Q: The target is reactive intermediate/imine deaminase from Bacillota: MSLKVLNTEKAPGAIGPYSQGIQAGNLIFTSGQLPLNPTTGELTSDIRSATKQSLENVKNILESAGSSMDKIVKTLIFLKDMNDFAEMNEVYGSYFPTNPPARSAVQVARLPKDAIIEIEAIALV

The starting nanobody, numbered sequentially along its chain, is: QVQLQESGGGLVQAGGSLRLSCAASGITISNYAMAWYRQTPGKQRERIAIILWGGITRYVDSVKGRFTISRDDAKNTMYLQMNSLIPEDTAVYYCNLEGEFLSPEDEFWGRGTQVTVSS

This is the structural model for those sequences.
């Protein structure tokens, strides 16, 4: 089995000891995506915009490997505040109009860069 | 105490070159991503170059091919080689640490160094 390291300028670059994404056989694993703008480095603090930015970052990593959002089989969502769940969920749902992936969502004590959301995904190639 | 000190700015003719330095103390820069920003009067700071964890570099389009970011871990110093300078490059240039656990309030900036490119 070979591993392919994914690295696209369309998603935030790694600022620590991790890969943006890894392709292992027919599966792609993304790193957790903070709501950072990949061009400016700016962190989005509104939950609706932040959910969109994190999902766009996931999308761009998947597309760099020839995959797509509809090939996601699992997401994990980390929230700073579970009270944001309904607003997050409205934006999230717009990315998965049919057959949404398996999902876990949890509230955490703190995220990197004091972000309000982090999303990771596992997808088929 | 973490300190970042930029140097190497100055006045240069269009088409010329400058090399900026960012000397760090109180931290080991090889443990961080590091970036160069620039700011013109009345505008927000703009990230123009970054050296990511593991050494990958990225540039905004306006400097790509003309500027090169690098670092020397033995000297704990980051550099920006600026070639083919144009008047639009006139700005104060700042270095900055980027880290997973640095919040916006914990960012470390230098004082900046002025680069002025005359036509």
């Amino acid at each position: 089995m070979s591993l392919k390291v994914l690295n696209t300028e369309k998603a935030p670059g790694a600022i620590g000891p991790y890969s943006q994404g890894i392709q292992a056989g027919n599966l792609i694993f993304t790193s957790g995506q903070l709501p950072l703008n990949p061009t400016t480095g700016e962190l989005t603090s509104d939950i609706r915009s932040a959910t969109k930015q994190s999902l766009e970052n996931v999308k761009n990593i998947l597309e760099s490997a020839g995959s797509s959002m509809d090939k996601i089989v699992k997401t994990l969502i980390f929230l700073k505040d579970m009270n944001d769940f309904a607003e997050m969920n409205e934006v999230y749902g717009s990315y998965f109009p049919t057959n949404p992936p398996a999902r876990s969502a949890v509230q955490v004590a703190r995220l990197p860069k004091d972000a309000i959301i982090e999303i990771e995904a596992i997808a088929l190639v | 105490q973490v300190q970042l000190q930029e140097s190497g700015g100055g006045l240069v003719q269009a088409g010329g070159s400058l090399r900026l330095s960012c000397a760090a103390s109180g931290i080991t820069i090889s443990n961080y991503a590091m970036a160069w920003y620039r700011q013109t009067p009345g505008k927000q700071r703009e990230r123009i170059a970054i050296i990511l964890w593991g050494g990958i570099t990225r540039y905004v389009d306006s400097v790509k091919g003309r500027f090169t970011i690098s670092r020397d871990d033995a000297k704990n110093t980051m550099y920006l080689q600026m070639n083919s300078l144009i008047p639009e490059d006139t700005a104060v240039y700042y270095c900055n640490l980027e880290g997973e656990f640095l919040s916006p309030e914990d960012e470390f900036w230098g004082r900046g160094t002025q680069v002025t490119v005359s036509s």

All structures and outcomes here are computed predictions, untested by experiment.

The first candidate has tyrosine in place of Leu52 in CDR2 and glycine in place of Ser103 in CDR3. Leu52 packs against target Gly13, while Ser103 grazes target Arg110 and Asp114. Is complex formation favoured or disfavoured?

A: Neither, by prediction, so the starting design remains the baseline. Tyr52 extends across target Gly13, Ala14 and Ile15, but binder Asp106 comes near the similarly charged target Asp114. Gains and costs may cancel.

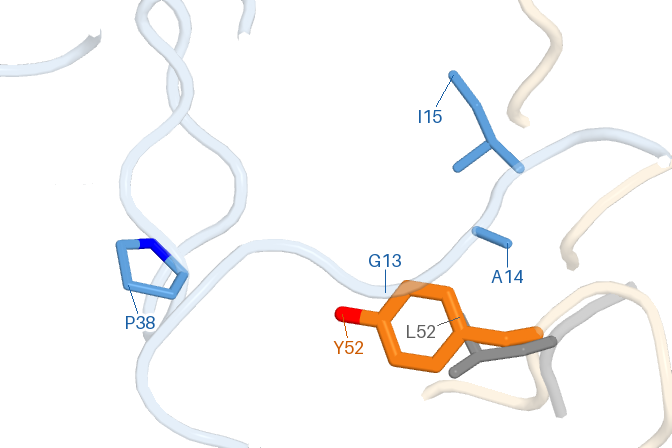
Tyrosine in place of Leu52 beside target Gly13, Ala14, Ile15 and Pro38, with the old side chain gray, the new one orange and the target blue. In every panel, a dashed line is a polar contact in that particular model; the text counts only contacts that most of the models share.

Q: Consider serine in place of Gly99 and aspartate in place of Phe101, both in CDR3. Gly99 brushes target Ile15 and Lys113, and Phe101 brushes target Arg110. Does this raise, lower or preserve binding?

A: It raises predicted binding, and both mutations enter the baseline. Asp101 makes a backbone hydrogen bond to target Arg110, while Ser99 only skims target Lys113. Binder Glu107 gains a salt bridge with that lysine and Pro104 settles against target Leu43, though Glu100 leaves target Gly16 and Tyr18. The loop probably sits better overall, but neither mutation can be credited alone.

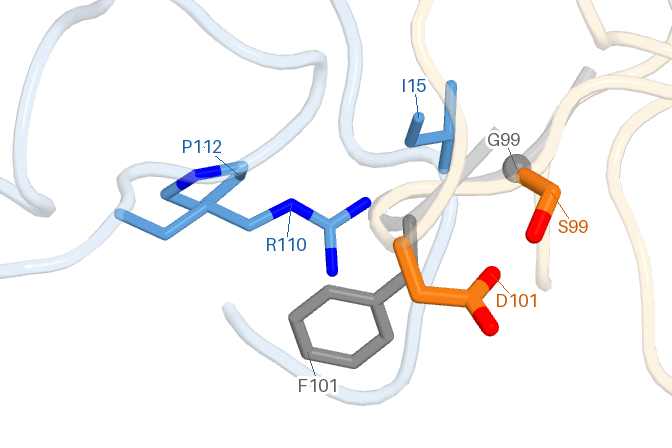
Serine in place of Gly99 and aspartate in place of Phe101, with target Ile15, Arg110 and Pro112.

Q: Binder Glu100 rests on target Ile15 and shares a backbone hydrogen bond with target Lys113. How does tyrosine in place of Glu100 alter the interaction?

A: The predicted interaction is diminished, and the baseline stands. Tyrosine keeps the backbone bond, touches target Ile15, Tyr18, Leu34, Pro112 and Lys113, and hydrogen-bonds to Tyr18. These richer contacts do not explain the decline, though losing a negative charge near the lysine may matter.

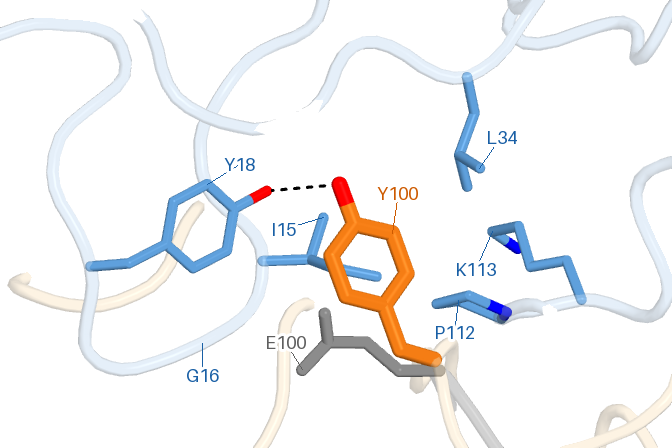
Tyrosine in place of Glu100, with target Ile15, Gly16, Tyr18, Leu34, Pro112 and Lys113.

Q: Take arginine in place of Leu52 and threonine in place of Asp101, which contact target Gly13 and Arg110 respectively. Which way does binding move?

A: Sharply downward, by prediction, so neither is kept. No reliable bound arrangement emerges. Arginine may be ill suited to the small, uncharged target residues around Gly13, and threonine removes a charge near target Arg110. Either could be responsible.

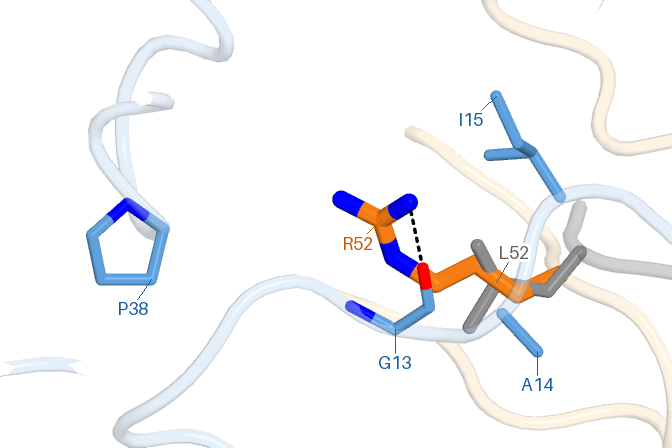
Arginine in place of Leu52, with target Gly13, Ala14, Ile15 and Pro38.

Q: Is complex formation favoured by asparagine in place of Leu52 with glycine in place of Ser103? The leucine lies on target Gly13, and the serine now lies on target Asp114.

A: It is predicted to be strongly disfavoured, and both are dropped. The binder's placement becomes uncertain. Asparagine trades a nonpolar contact for an amide that needs hydrogen-bond partners, while glycine may loosen CDR3.

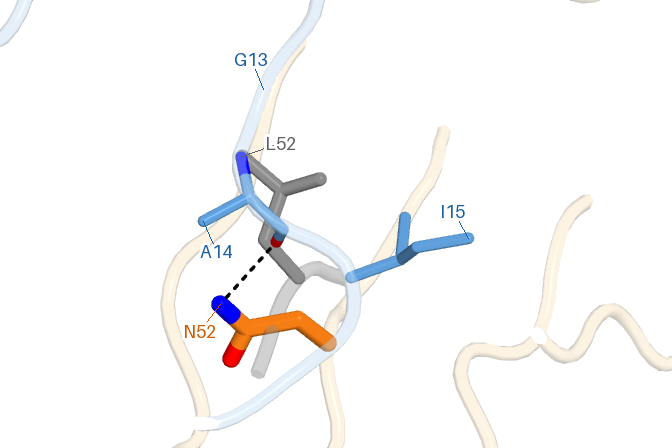
Asparagine in place of Leu52, with target Gly13, Ala14 and Ile15.

Q: Consider asparagine in place of Leu52, over target Gly13, with tyrosine in place of Ser99, which skims target Lys113. What happens to binding?

A: The pair greatly lowers predicted binding, leaving the baseline as it is. There is no dependable complex to inspect. Asn52 is again a suspect, but a large ring at position 99 could also crowd the loop.

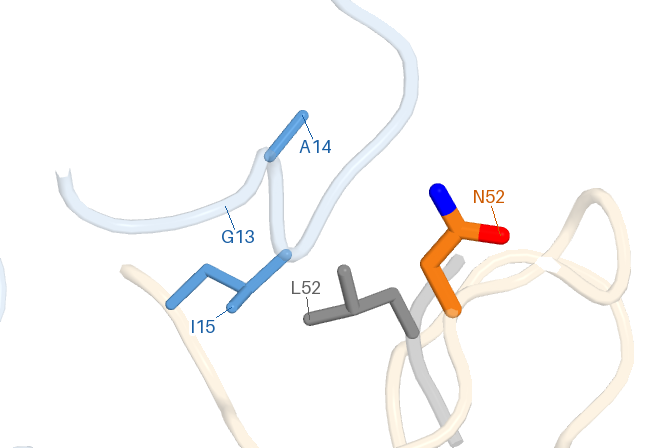
Asparagine in place of Leu52, near target Gly13, Ala14 and Ile15.

Q: Leu102 in CDR3 makes only glancing contact with target Arg110 and Lys113. How does valine in place of Leu102 alter the interaction?

A: It leaves the predicted interaction about the same and is not adopted. Valine just reaches target Lys113. Binder Ser99 gains a backbone hydrogen bond to that lysine, while Ser103 slips off target Asp114. A side chain so lightly engaged can apparently shrink at little cost.

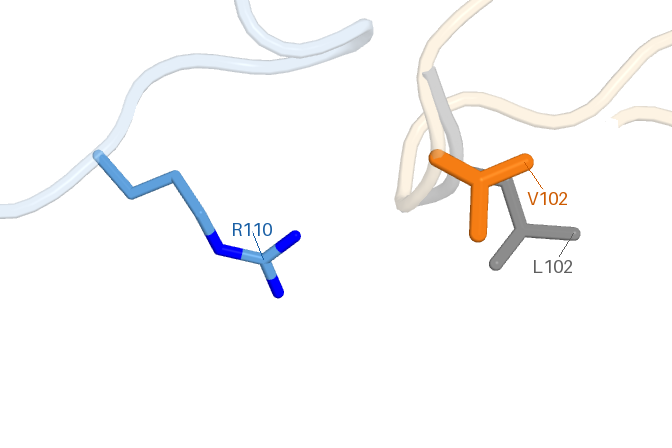
Valine in place of Leu102, with target Arg110.

Q: Another candidate has asparagine in place of Leu52, over target Gly13, and tryptophan in place of Leu102, at the edge of target Arg110 and Lys113. In which direction does binding change?

A: Steeply downward in the prediction, so the baseline holds. The complex cannot be placed with confidence. Asn52 has now fared badly with each of its partner mutations, which suggests it is unsuitable, though tryptophan's bulk may contribute.

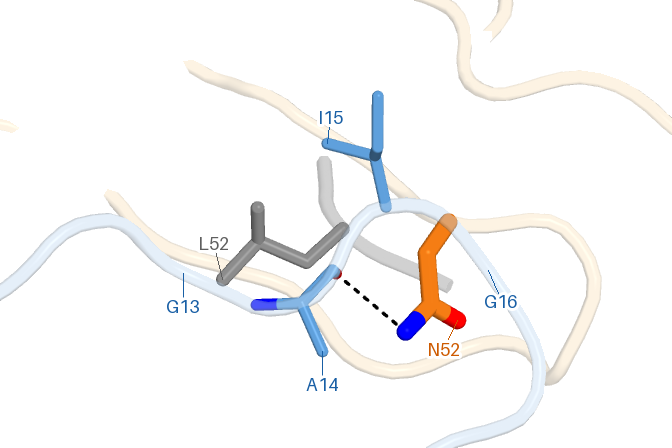
Asparagine in place of Leu52, with target Gly13, Ala14, Ile15 and Gly16.

Q: Ala33 in CDR1 sits against target Ile15. Arg58 in CDR2 hydrogen-bonds to the backbone of target Thr8 and Ala11 and leans on target Glu9. Is complex formation favoured by tyrosine in place of Ala33 with lysine in place of Arg58?

A: It is heavily disfavoured in the prediction, and neither mutation stays. No trustworthy binding geometry results. Lysine keeps the charge but lacks arginine's broad guanidinium group, which can bridge backbone carbonyls. Tyrosine may also be too large beside target Ile15.

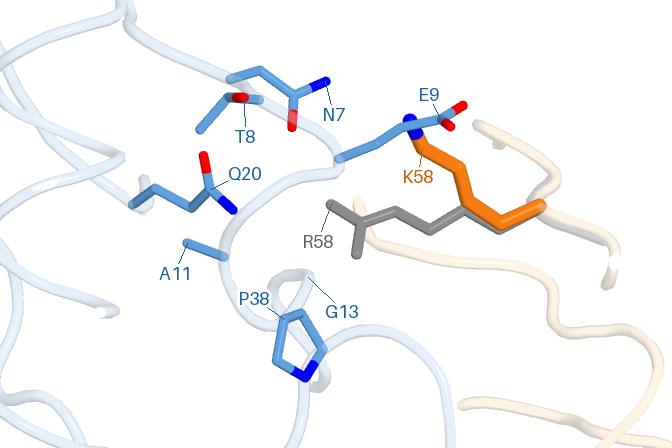
Lysine in place of Arg58, laid onto the baseline's pose, with target Asn7, Thr8, Glu9, Ala11, Gly13, Gln20 and Pro38.

Q: Consider aspartate in place of Glu107, the CDR3 residue forming a salt bridge with target Lys113. Does it raise, lower or preserve binding?

A: It roughly preserves predicted binding, so the baseline keeps glutamate. The shorter acid still makes the salt bridge, suggesting that charge matters more than length here. Binder Ser99 gains a backbone hydrogen bond to target Lys113, and Ser103 loses touch with target Asp114.

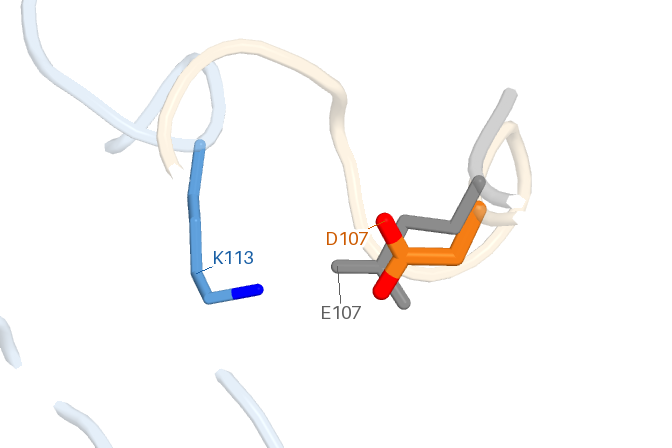
Aspartate in place of Glu107, with target Lys113.

Q: How is the interaction altered by asparagine in place of Ala33 and tyrosine in place of Leu102? The alanine meets target Ile15, and the leucine grazes target Arg110 and Lys113.

A: The predicted interaction is severely diminished, and both are discarded. The binder finds no convincing position. A polar amide against target Ile15 is a plausible mismatch, but its effect cannot be separated from the tyrosine's here.

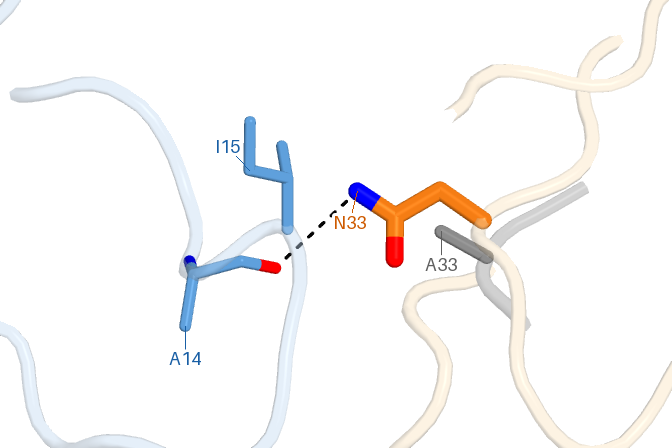
Asparagine in place of Ala33, with target Ala14 and Ile15.

Q: For tyrosine in place of Leu52 on its own, where the leucine packs against target Gly13, which way does binding move?

A: Upward: predicted binding improves, and Tyr52 joins the baseline. The ring spans target Gly13, Ala14 and Ile15, and binder Arg58 adds a hydrogen bond to the backbone of target Glu9. A flat ring probably suits this stretch, where small residues leave the backbone exposed. In the first candidate, either Gly103 or the earlier CDR3 may have masked the benefit.

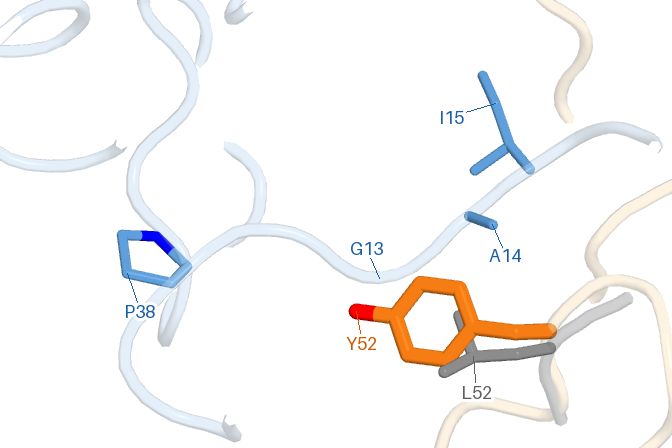
Tyrosine in place of Leu52, with target Gly13, Ala14, Ile15 and Pro38.

Q: Is complex formation favoured by isoleucine in place of Tyr52 with glycine in place of Asp101? The tyrosine covers target Gly13 through Ile15, and the aspartate has its backbone bond to target Arg110.

A: It is predicted to be strongly disfavoured, so the baseline is retained. Ile52 misses target Ile15, as does binder Trp53. Binder Arg58 exchanges its bond to target Glu9 for one to Asn7, and Ser103 leaves target Asp114. Gly101 keeps the backbone bond, so poorer coverage of Ile15, a lost charge or a floppier loop seem likelier causes.

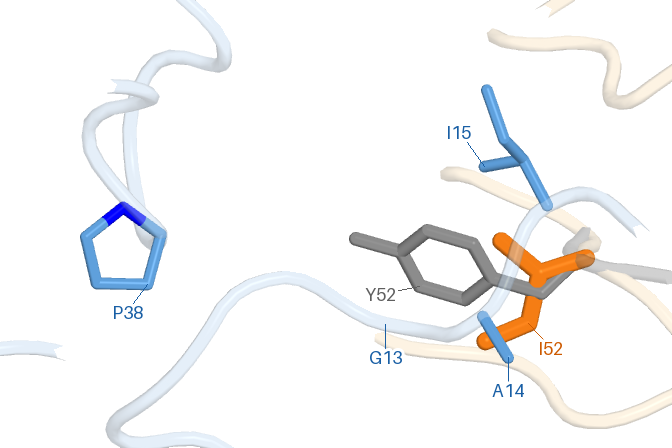
Isoleucine in place of Tyr52, with target Gly13, Ala14, Ile15 and Pro38.

Q: Consider tyrosine in place of Leu102 alone, where leucine now just brushes target Lys113. Does it raise, lower or preserve binding?

A: It lowers predicted binding, and leucine stays. The ring only grazes target Arg110 and Lys113, so the contacts offer no clear explanation. The loss is smaller than when Asn33 accompanied it, hinting that the asparagine did additional harm, although the baseline has since changed.

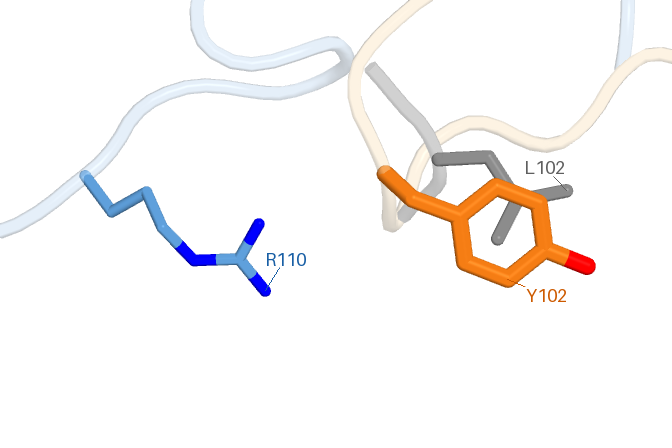
Tyrosine in place of Leu102, with target Arg110.

Q: Ala33 lies against target Ile15, while Gly55 in CDR2 has no lasting target contact. How do isoleucine in place of Ala33 and asparagine in place of Gly55 alter the interaction?

A: The predicted interaction is enhanced, and both enter the baseline. Ile33 packs against target Ile15, binder Trp53 shifts its packing from target Ile15 to Ala14, and Asn55 forms no steady contact. A fuller nonpolar fit at position 33 is plausible, but Asn55 could help by shaping CDR2.

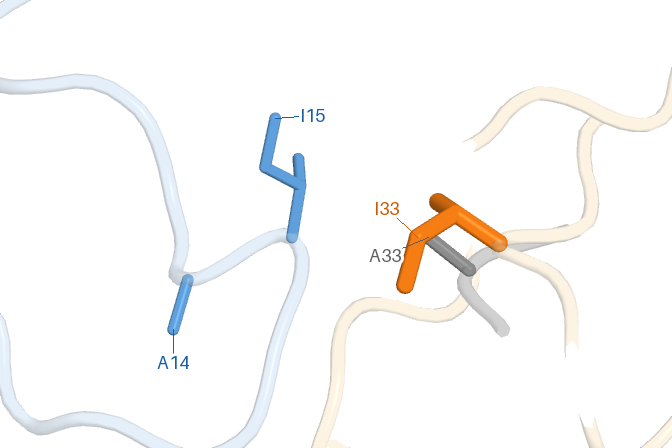
Isoleucine in place of Ala33, with target Ala14 and Ile15.

Q: Which design is best overall?

A: The current baseline, carrying Ile33, Tyr52, Asn55, Ser99 and Asp101. It has a confidently modelled interface and is predicted to bind far better than the start: QVQLQESGGGLVQAGGSLRLSCAASGITISNYIMAWYRQTPGKQRERIAIIYWGNITRYVDSVKGRFTISRDDAKNTMYLQMNSLIPEDTAVYYCNLESEDLSPEDEFWGRGTQVTVSS

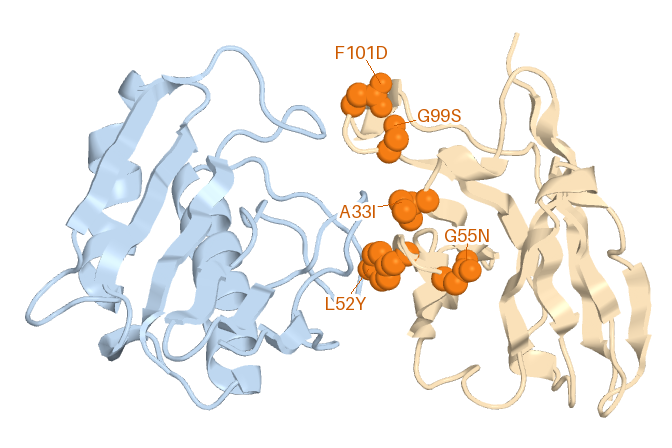
The final complex, with the target pale blue, the binder pale orange and side chains differing from the start as orange spheres.

Q: What does this target want from a binder?

A: The predictions favour nonpolar and aromatic cover over the target loop from Gly13 to Pro17. Binder Tyr52 lies across it, Ile33 meets target Ile15, and Trp53 adds packing and a backbone hydrogen bond to target Ala14. Alongside, binder Arg58 bonds to the backbone of target Thr8, Glu9 and Ala11, and framework Arg47 to that of target Pro38 and Thr39.

Around target Arg110 and Lys113, they favour an acidic CDR3. Binder Glu98 and either acid at 107 pair with the lysine, Glu100 and Asp101 supply backbone hydrogen bonds, and Ser103 and Pro104 rest on target Asp114 and Leu43.

They disfavour tyrosine at binder positions 100 and 102, even where it adds contacts. Asparagine, arginine or isoleucine at 52, asparagine or tyrosine at 33, lysine at 58 and loss of Asp101 also look best avoided, though that evidence comes only from paired mutations.